Researcher: The target is a type II toxin-antitoxin system PemK/MazF family toxin from Streptosporangiaceae.

Target sequence: MLPDSPTFGTIWYAKGGVYGPEPVMVISSPAMPRLAPGRVAVVQVVRLDDPWPKPHPMIAETIPGVGIAALTDFTTIPQGWFIDPQPFARLDPSRHADVARRIRNLIGP

Starting minibinder: MTLRETMKDPSKALMVIRAALRILRAEARGEGGEPTPEDVEDSREILEVAAKYYSPERLAELIRKALRS

Predicted starting complex, target first:
């Protein structure tokens, strides 16, 4: 079964991590691939056990039970780097508008 | 990640300072819409941390770069 297209806020294990697959959160929309087909924009999700101090809202989003999405640490990866056909977690839909706004604040004009 | 750690990376520091300045300018001009009160407070905190981390000369340089991009 082919994986569903990754959507904003879905959290996947992706290959390429130093200690094995690492969690990332999709921040791209379906329109993003026009310039980089087959790629998705993601941010790193740092697990809750990491010794990070309390994250600042403009640079990070806490994902309960999962970790901290580091909004300043974004990149694109091939969609084929996801090791499972479905995400293992997702950003609560109630948080989508705020997180998208914060990303626009960081990246946009 | 903390704001202090973010300031150690000049490209990330520029990114967050530029975002903060845009938000604070929009609020000062009374241009309604997208900045929330929380965005304004968060932006003020970013500039306060930058002012503690950088010398006045270095901070002025970063602000000039942020306003020109």
């Amino acid at each position: 079964m082919l994986p569903d297209s990754p959507t904003f806020g879905t959290i996947w294990y992706a290959k390429g991590g130093v200690y094995g697959p690492e969690p990332v959160m999709v921040i791209s929309s379906p329109a993003m691939p026009r310039l980089a087909p087959g790629r998705v924009a993601v941010v790193q999700v740092v697990r809750l056990d990491d010794p990070w101090p309390k994250p600042h809202p403009m640079i990070a989003e806490t994902i309960p039970g999962v970790g901290i999405a580091a909004l300043t640490d974004f990149t694109t990866i091939p969609q084929g780097w996801f090791i499972d056909p479905q995400p293992f977690a997702r950003l609560d839909p109630s948080r989508h508008a705020d997180v998208a706004r914060r990303i626009r604040n960081l990246i946009g004009p | 990640m903390t704001l202090r750690e973010t300031m150690k990376d000049p490209s990330k520091a520029l990114m967050v300072i530029r975002a903060a300045l845009r938000i604070l300018r929009a609020e000062a001009r009374g241009e309604g819409g997208e900045p929330t009160p929380e965005d304004v407070e968060d932006s003020r905190e970013i500039l306060e941390v930058a002012a503690k981390y950088y010398s006045p000369e270095r901070l002025a340089e970063l602000i000039r770069k942020a306003l020109r991009s």

All structures and binding outcomes here are predictions from modelled complexes, not measurements.

What does D to S at binder position 42 do?

Modeller: The modelled interaction stays about the same, so the starting design stands. D42, in the binder's third helix, rests against the target's H56, P57 and M58, while the shorter serine reaches only M58. Binder E38 gains a salt bridge to target R102, which may offset the loss.

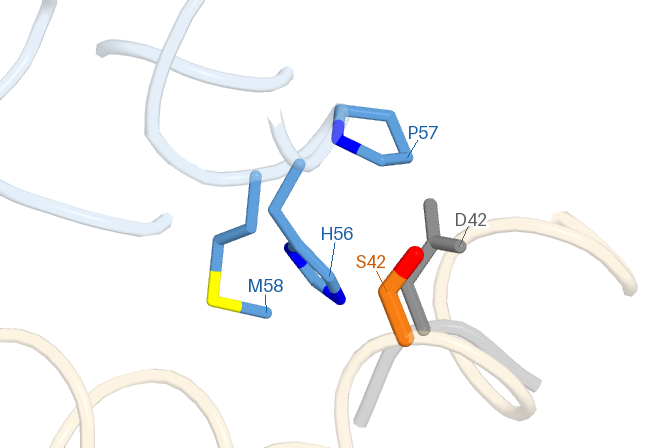
D to S at position 42 beside target H56, P57 and M58, with the old side chain gray, the new one orange and target residues blue. In every panel, a dashed line is a polar contact in that particular model; a bond that most other predictions lack is treated as absent in the text.

Researcher: What about M to W at position 15, I to T at 23, E to Y at 34 and S to I at 43?

Modeller: The modelled interaction gets much weaker, with no reliable placement of the binder. In its second helix, M15 ordinarily sits against target T72, F74 and L106, and I23 against N105. Tryptophan may crowd that patch, but the mutations cannot be judged separately.

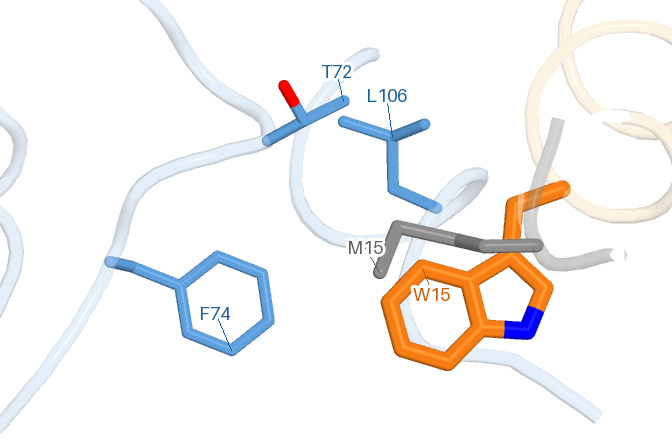
M to W at position 15, with target T72, F74 and L106.

Researcher: And D to N at position 42?

Modeller: That strengthens the modelled interaction and becomes the best design so far. Asparagine touches the same target H56, P57 and M58, so the contacts alone don't explain it. Perhaps this loop suits a neutral side chain that, unlike serine, keeps aspartate's reach.

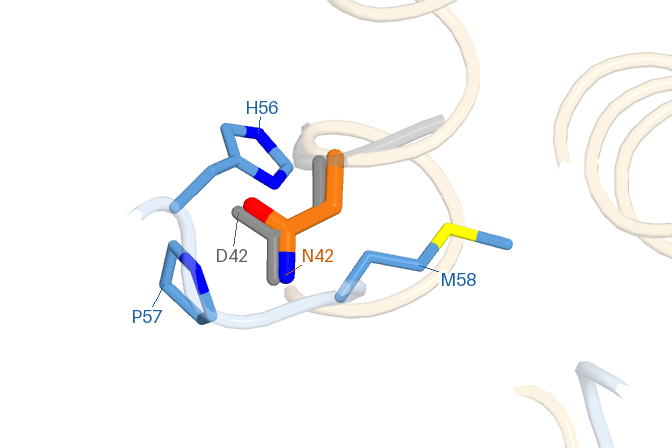
D to N at position 42, with target H56, P57 and M58.

Researcher: Suppose that design takes M to F at position 15, R to G at 22, I to S at 23 and N to L at 42.

Modeller: The modelled interaction is far weaker, and the binder's position becomes uncertain. Glycine removes the hydrogen bond from binder R22 to the backbone of target P109, and can loosen a helix. Side chains facing target F74, N105 and H56 change too, so no single cause stands out.

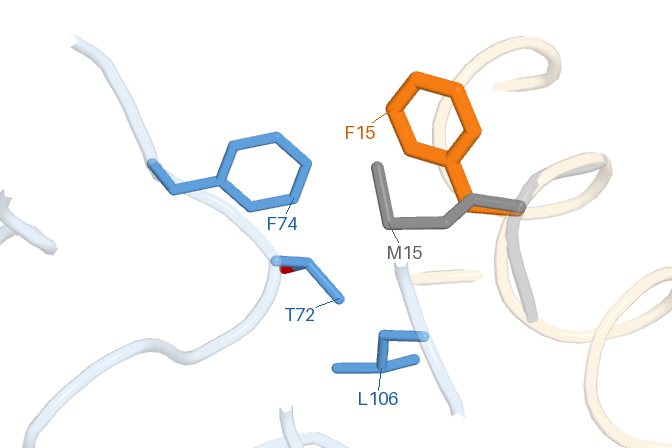
M to F at position 15, with target T72, F74 and L106.

Researcher: How does A to P at position 20 fare?

Modeller: It greatly weakens the modelled interaction, leaving no dependable complex. Binder A20 only grazes target M58, but it lies within the second helix. Proline cannot donate a backbone hydrogen bond and probably distorts that helix.

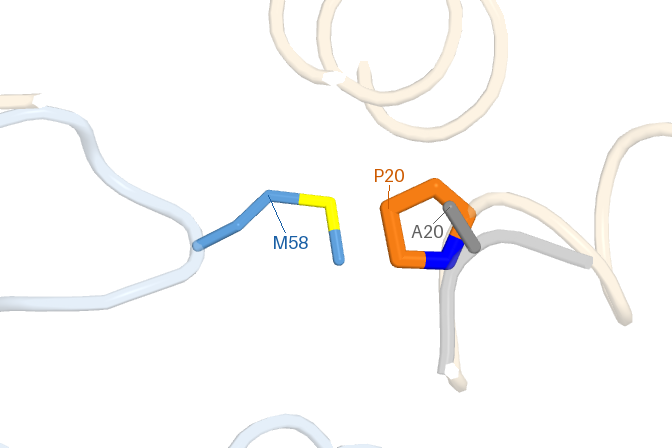
A to P at position 20, with target M58.

Researcher: And next door, A to N at position 19?

Modeller: The modelled interaction again gets much weaker, with no trustworthy arrangement. Binder A19 lies against target L106. Asparagine is larger and polar, likely a poor match for a close fit against leucine.

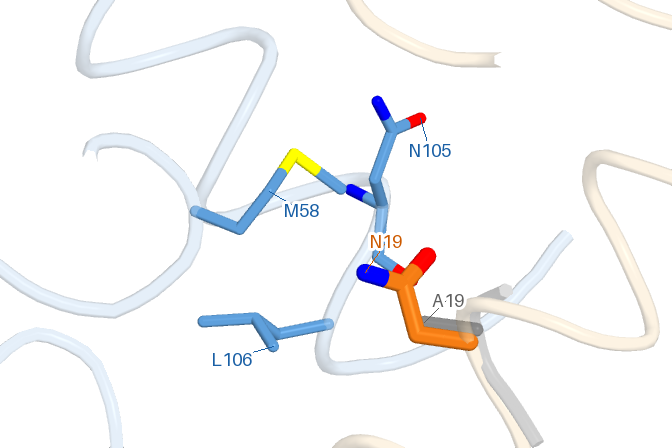
A to N at position 19, with target M58, N105 and L106.

Researcher: What happens with R to Q at position 22, E to D at 38, D to E at 39 and I to V at 46?

Modeller: The result is a far weaker modelled interaction and no clear binding position. In the best design so far, R22 holds target P109, E38 and D39 form salt bridges with target R102 and R101, and I46 meets target H56 and M58. The acidic swaps preserve charge but alter reach, which could matter, though their effect isn't isolated.

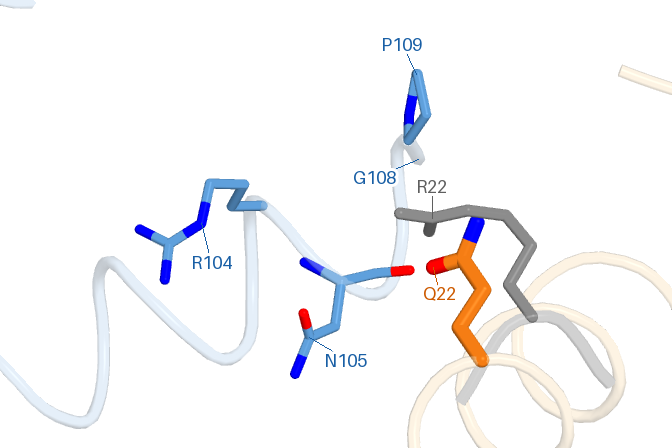
R to Q at position 22, with target R104, N105, G108 and P109.

Researcher: Consider M to Y at position 1, M to L at 15, A to L at 19 and R to H at 22.

Modeller: The modelled interaction weakens sharply, and the binder finds no convincing fit. Its M1 normally touches target I59 and A70, M15 and A19 share target L106, and R22 reaches target P109. Leucine may be too bulky at 19, but any of these mutations could contribute.

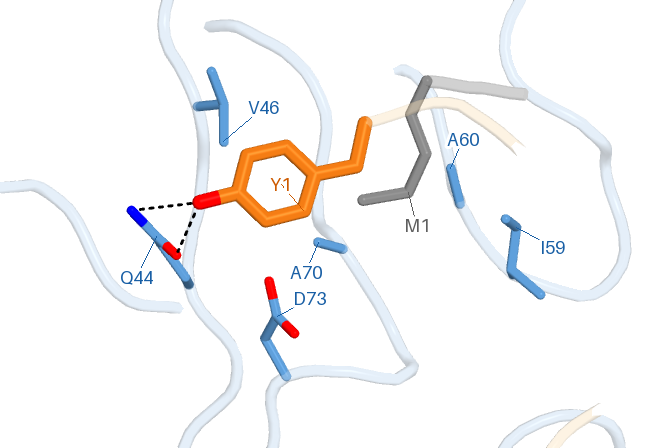
M to Y at position 1, with nearby target residues including I59, A60 and A70.

Researcher: What about I to T at position 46?

Modeller: The modelled interaction gets much stronger, making this the best design so far. In the third helix, I46 presses on target H56 and M58, whereas threonine just brushes M58. Binder M1 gains target I68, A19 gains N105, and L3 shifts from I59 to M58, while R22 and T36 lose packing against P109 and R101. The smaller, more polar side chain may let the binder settle differently.

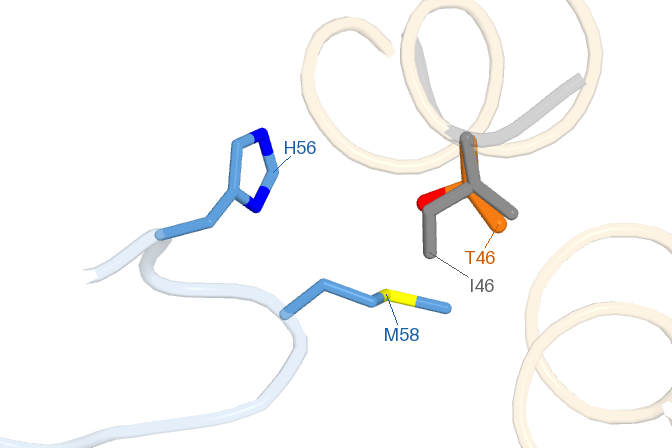
I to T at position 46, with target H56 and M58.

Researcher: From there, what of K to N at position 12, R to F at 18, T to Y at 36 and N to W at 42?

Modeller: This mutant's modelled interaction is far weaker, its placement unresolved. It gives up K12's salt bridge to target D73 and R18's hydrogen bonds to the backbone of target L106 and G108. It also puts large rings near target R101 and H56. Lost polar contacts and crowding are both plausible causes.

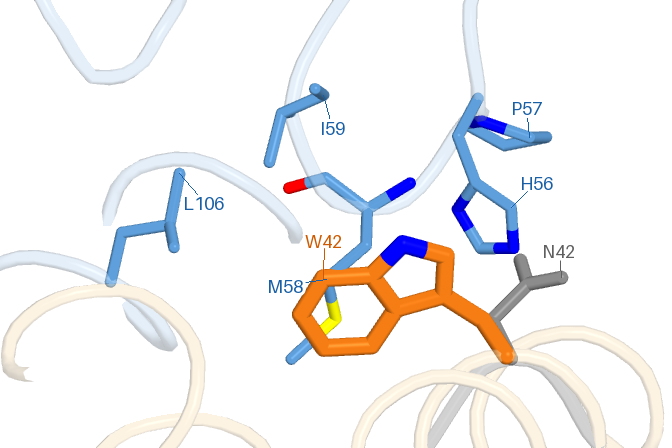
N to W at position 42, with target H56, P57, M58, I59 and L106.

Researcher: And A to Y at position 19?

Modeller: Tyrosine makes the modelled interaction much weaker. It keeps alanine's contacts with target N105 and L106 and adds M58 and R102. However, binder L3 loses target M58, I23 loses N105, and R22 loses its hydrogen bond to the G108 backbone. The ring probably displaces its neighbours, consistent with this site needing a small residue.

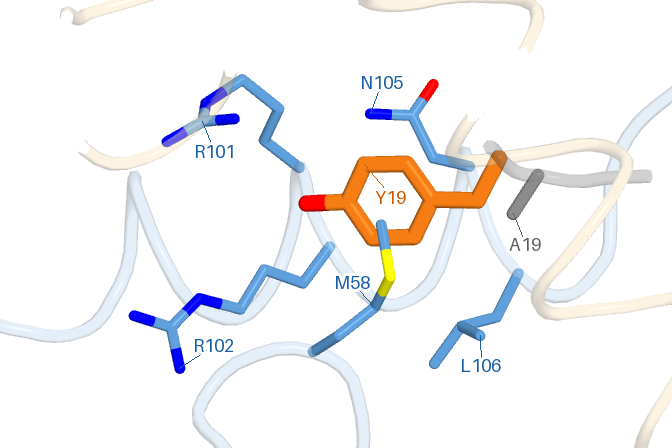
A to Y at position 19, with target M58, R101, R102, N105 and L106.

Researcher: How about A to S at position 20, E to D at 34, P to F at 35 and E to D at 45?

Modeller: Together they give a stronger modelled interaction, and all carry forward into the best design so far. In the binder's loop, D34 keeps the salt bridge to target R104 and adds packing against R101, while F35 lightly touches R101 and N105, where proline had no lasting contact. S20 still skims target M58, and D45 retains the hydrogen bond to H56. Binder V16 gains target M58 as A19 loses N105. No one mutation can take the credit.

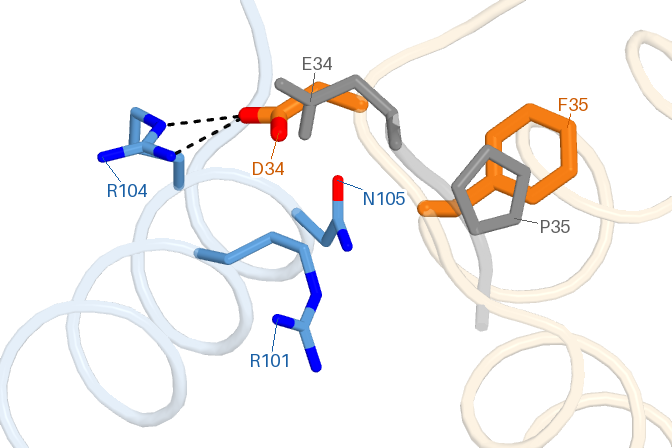
E to D at position 34 and P to F at 35, with target R101, R104 and N105.

Researcher: What follows from R to A at position 22, E to K at 38, D to M at 39 and S to F at 43?

Modeller: A much weaker modelled interaction, with no credible complex. R22's hydrogen bond to the backbone of target N105 goes, as does D39's salt bridge to target R101. Lysine also brings positive charge near an arginine-rich target helix, and phenylalanine adds bulk near target M58. Their separate effects are unknown.

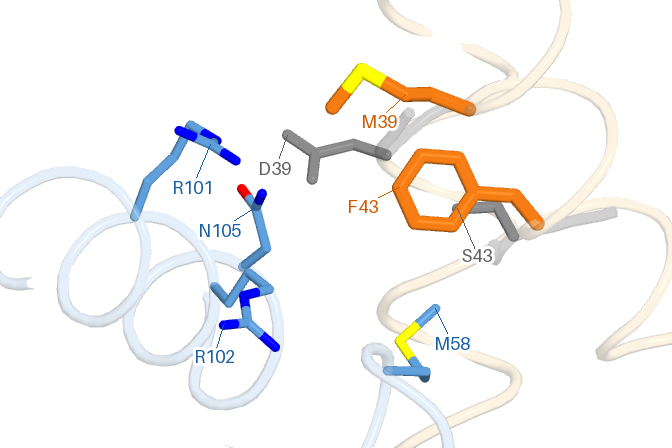
D to M at position 39 and S to F at 43, with target M58, R101, R102 and N105.

Researcher: And reverting D to E at position 34?

Modeller: The modelled interaction hardly changes, so D34 stays. Glutamate loses the salt bridge to target R104 and only grazes R101, but binder F35 now rests on target N105 and T36 hydrogen-bonds to R101. The loop seems to accommodate either acid, suggesting that D34 alone does not explain the earlier gain.

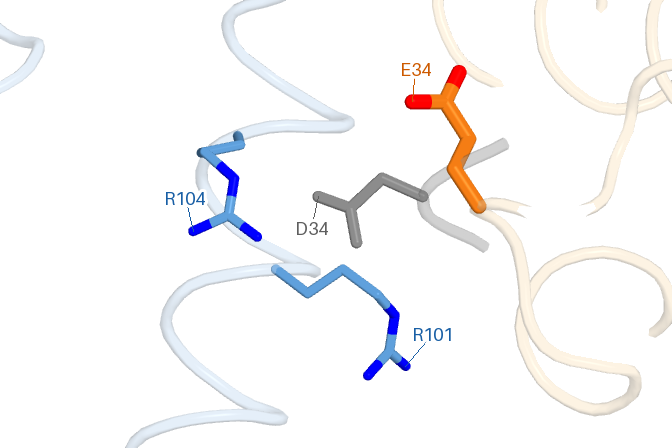
D to E at position 34, with target R101 and R104.

Researcher: What does V to W at position 16 do?

Modeller: It leaves the modelled interaction far weaker and the binder's placement in doubt. V16, in the second helix, nestles against target M58. Tryptophan is also hydrophobic, but probably too large for that space.

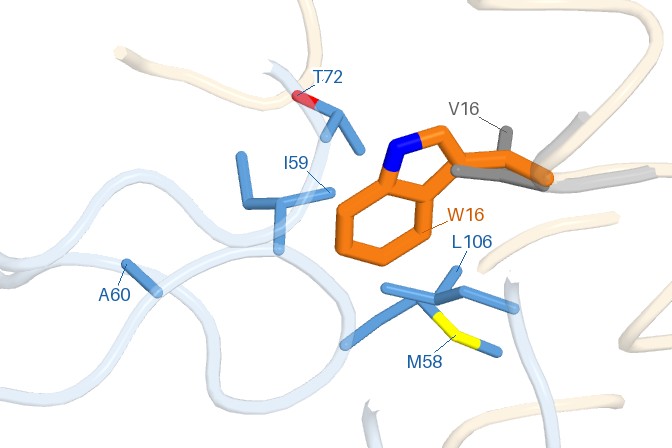
V to W at position 16, with target M58, I59, A60, T72 and L106.

Researcher: And M to K at position 1?

Modeller: The modelled interaction gets weaker. At the binder's tip, methionine lies against target I59, A60, I68 and A70. Lysine trades these for a salt bridge to target D73, and binder T6 loses target I59. The charge pair apparently doesn't repay the lost hydrophobic packing.

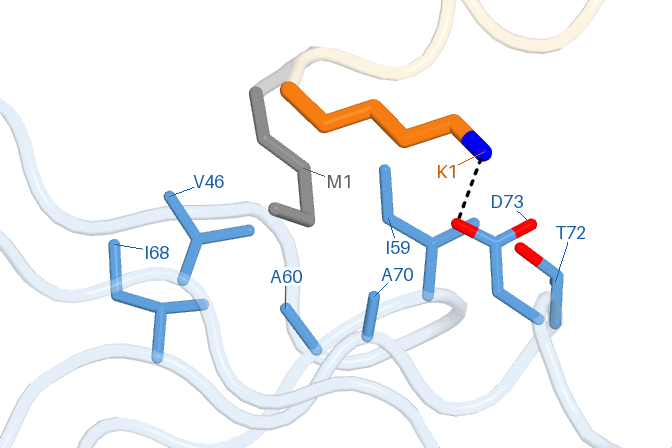
M to K at position 1, with nearby target residues including I59, A60, I68, A70 and D73.

Researcher: Which design is best overall?

Modeller: The one with S20, D34, F35, N42, D45 and T46. Its interface is confidently predicted, and its modelled interaction is much stronger than the starting design's.

Final sequence: MTLRETMKDPSKALMVIRASLRILRAEARGEGGDFTPEDVENSRDTLEVAAKYYSPERLAELIRKALRS

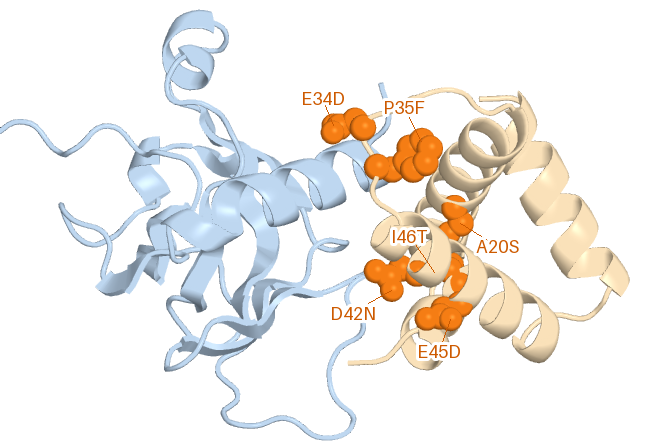
The final complex, with the target pale blue, the binder pale orange and side chains that differ from the start as orange spheres.

Researcher: What does this target want from a binder?

Modeller: The predictions favor closely fitted nonpolar side chains: binder M1 against target I59, A60, I68 and A70, compact V16 against M58, and small A19 against L106. Beside the target's H56 to M58 loop, they favor neutral N42 and the smaller, polar T46.

The best design also keeps M15 against target T72, F74 and L106, K12 paired with D73, and R22 bonded to the N105 backbone. Its acidic D34, D39 and D45 meet target R104, R101 and H56. Support for these is less direct, since they change only in groups, apart from position 34, which tolerates either acid.

The predictions argue against bulk at binder positions 16 and 19, asparagine at 19, proline at 20 within the helix, and lysine in place of the hydrophobic M1.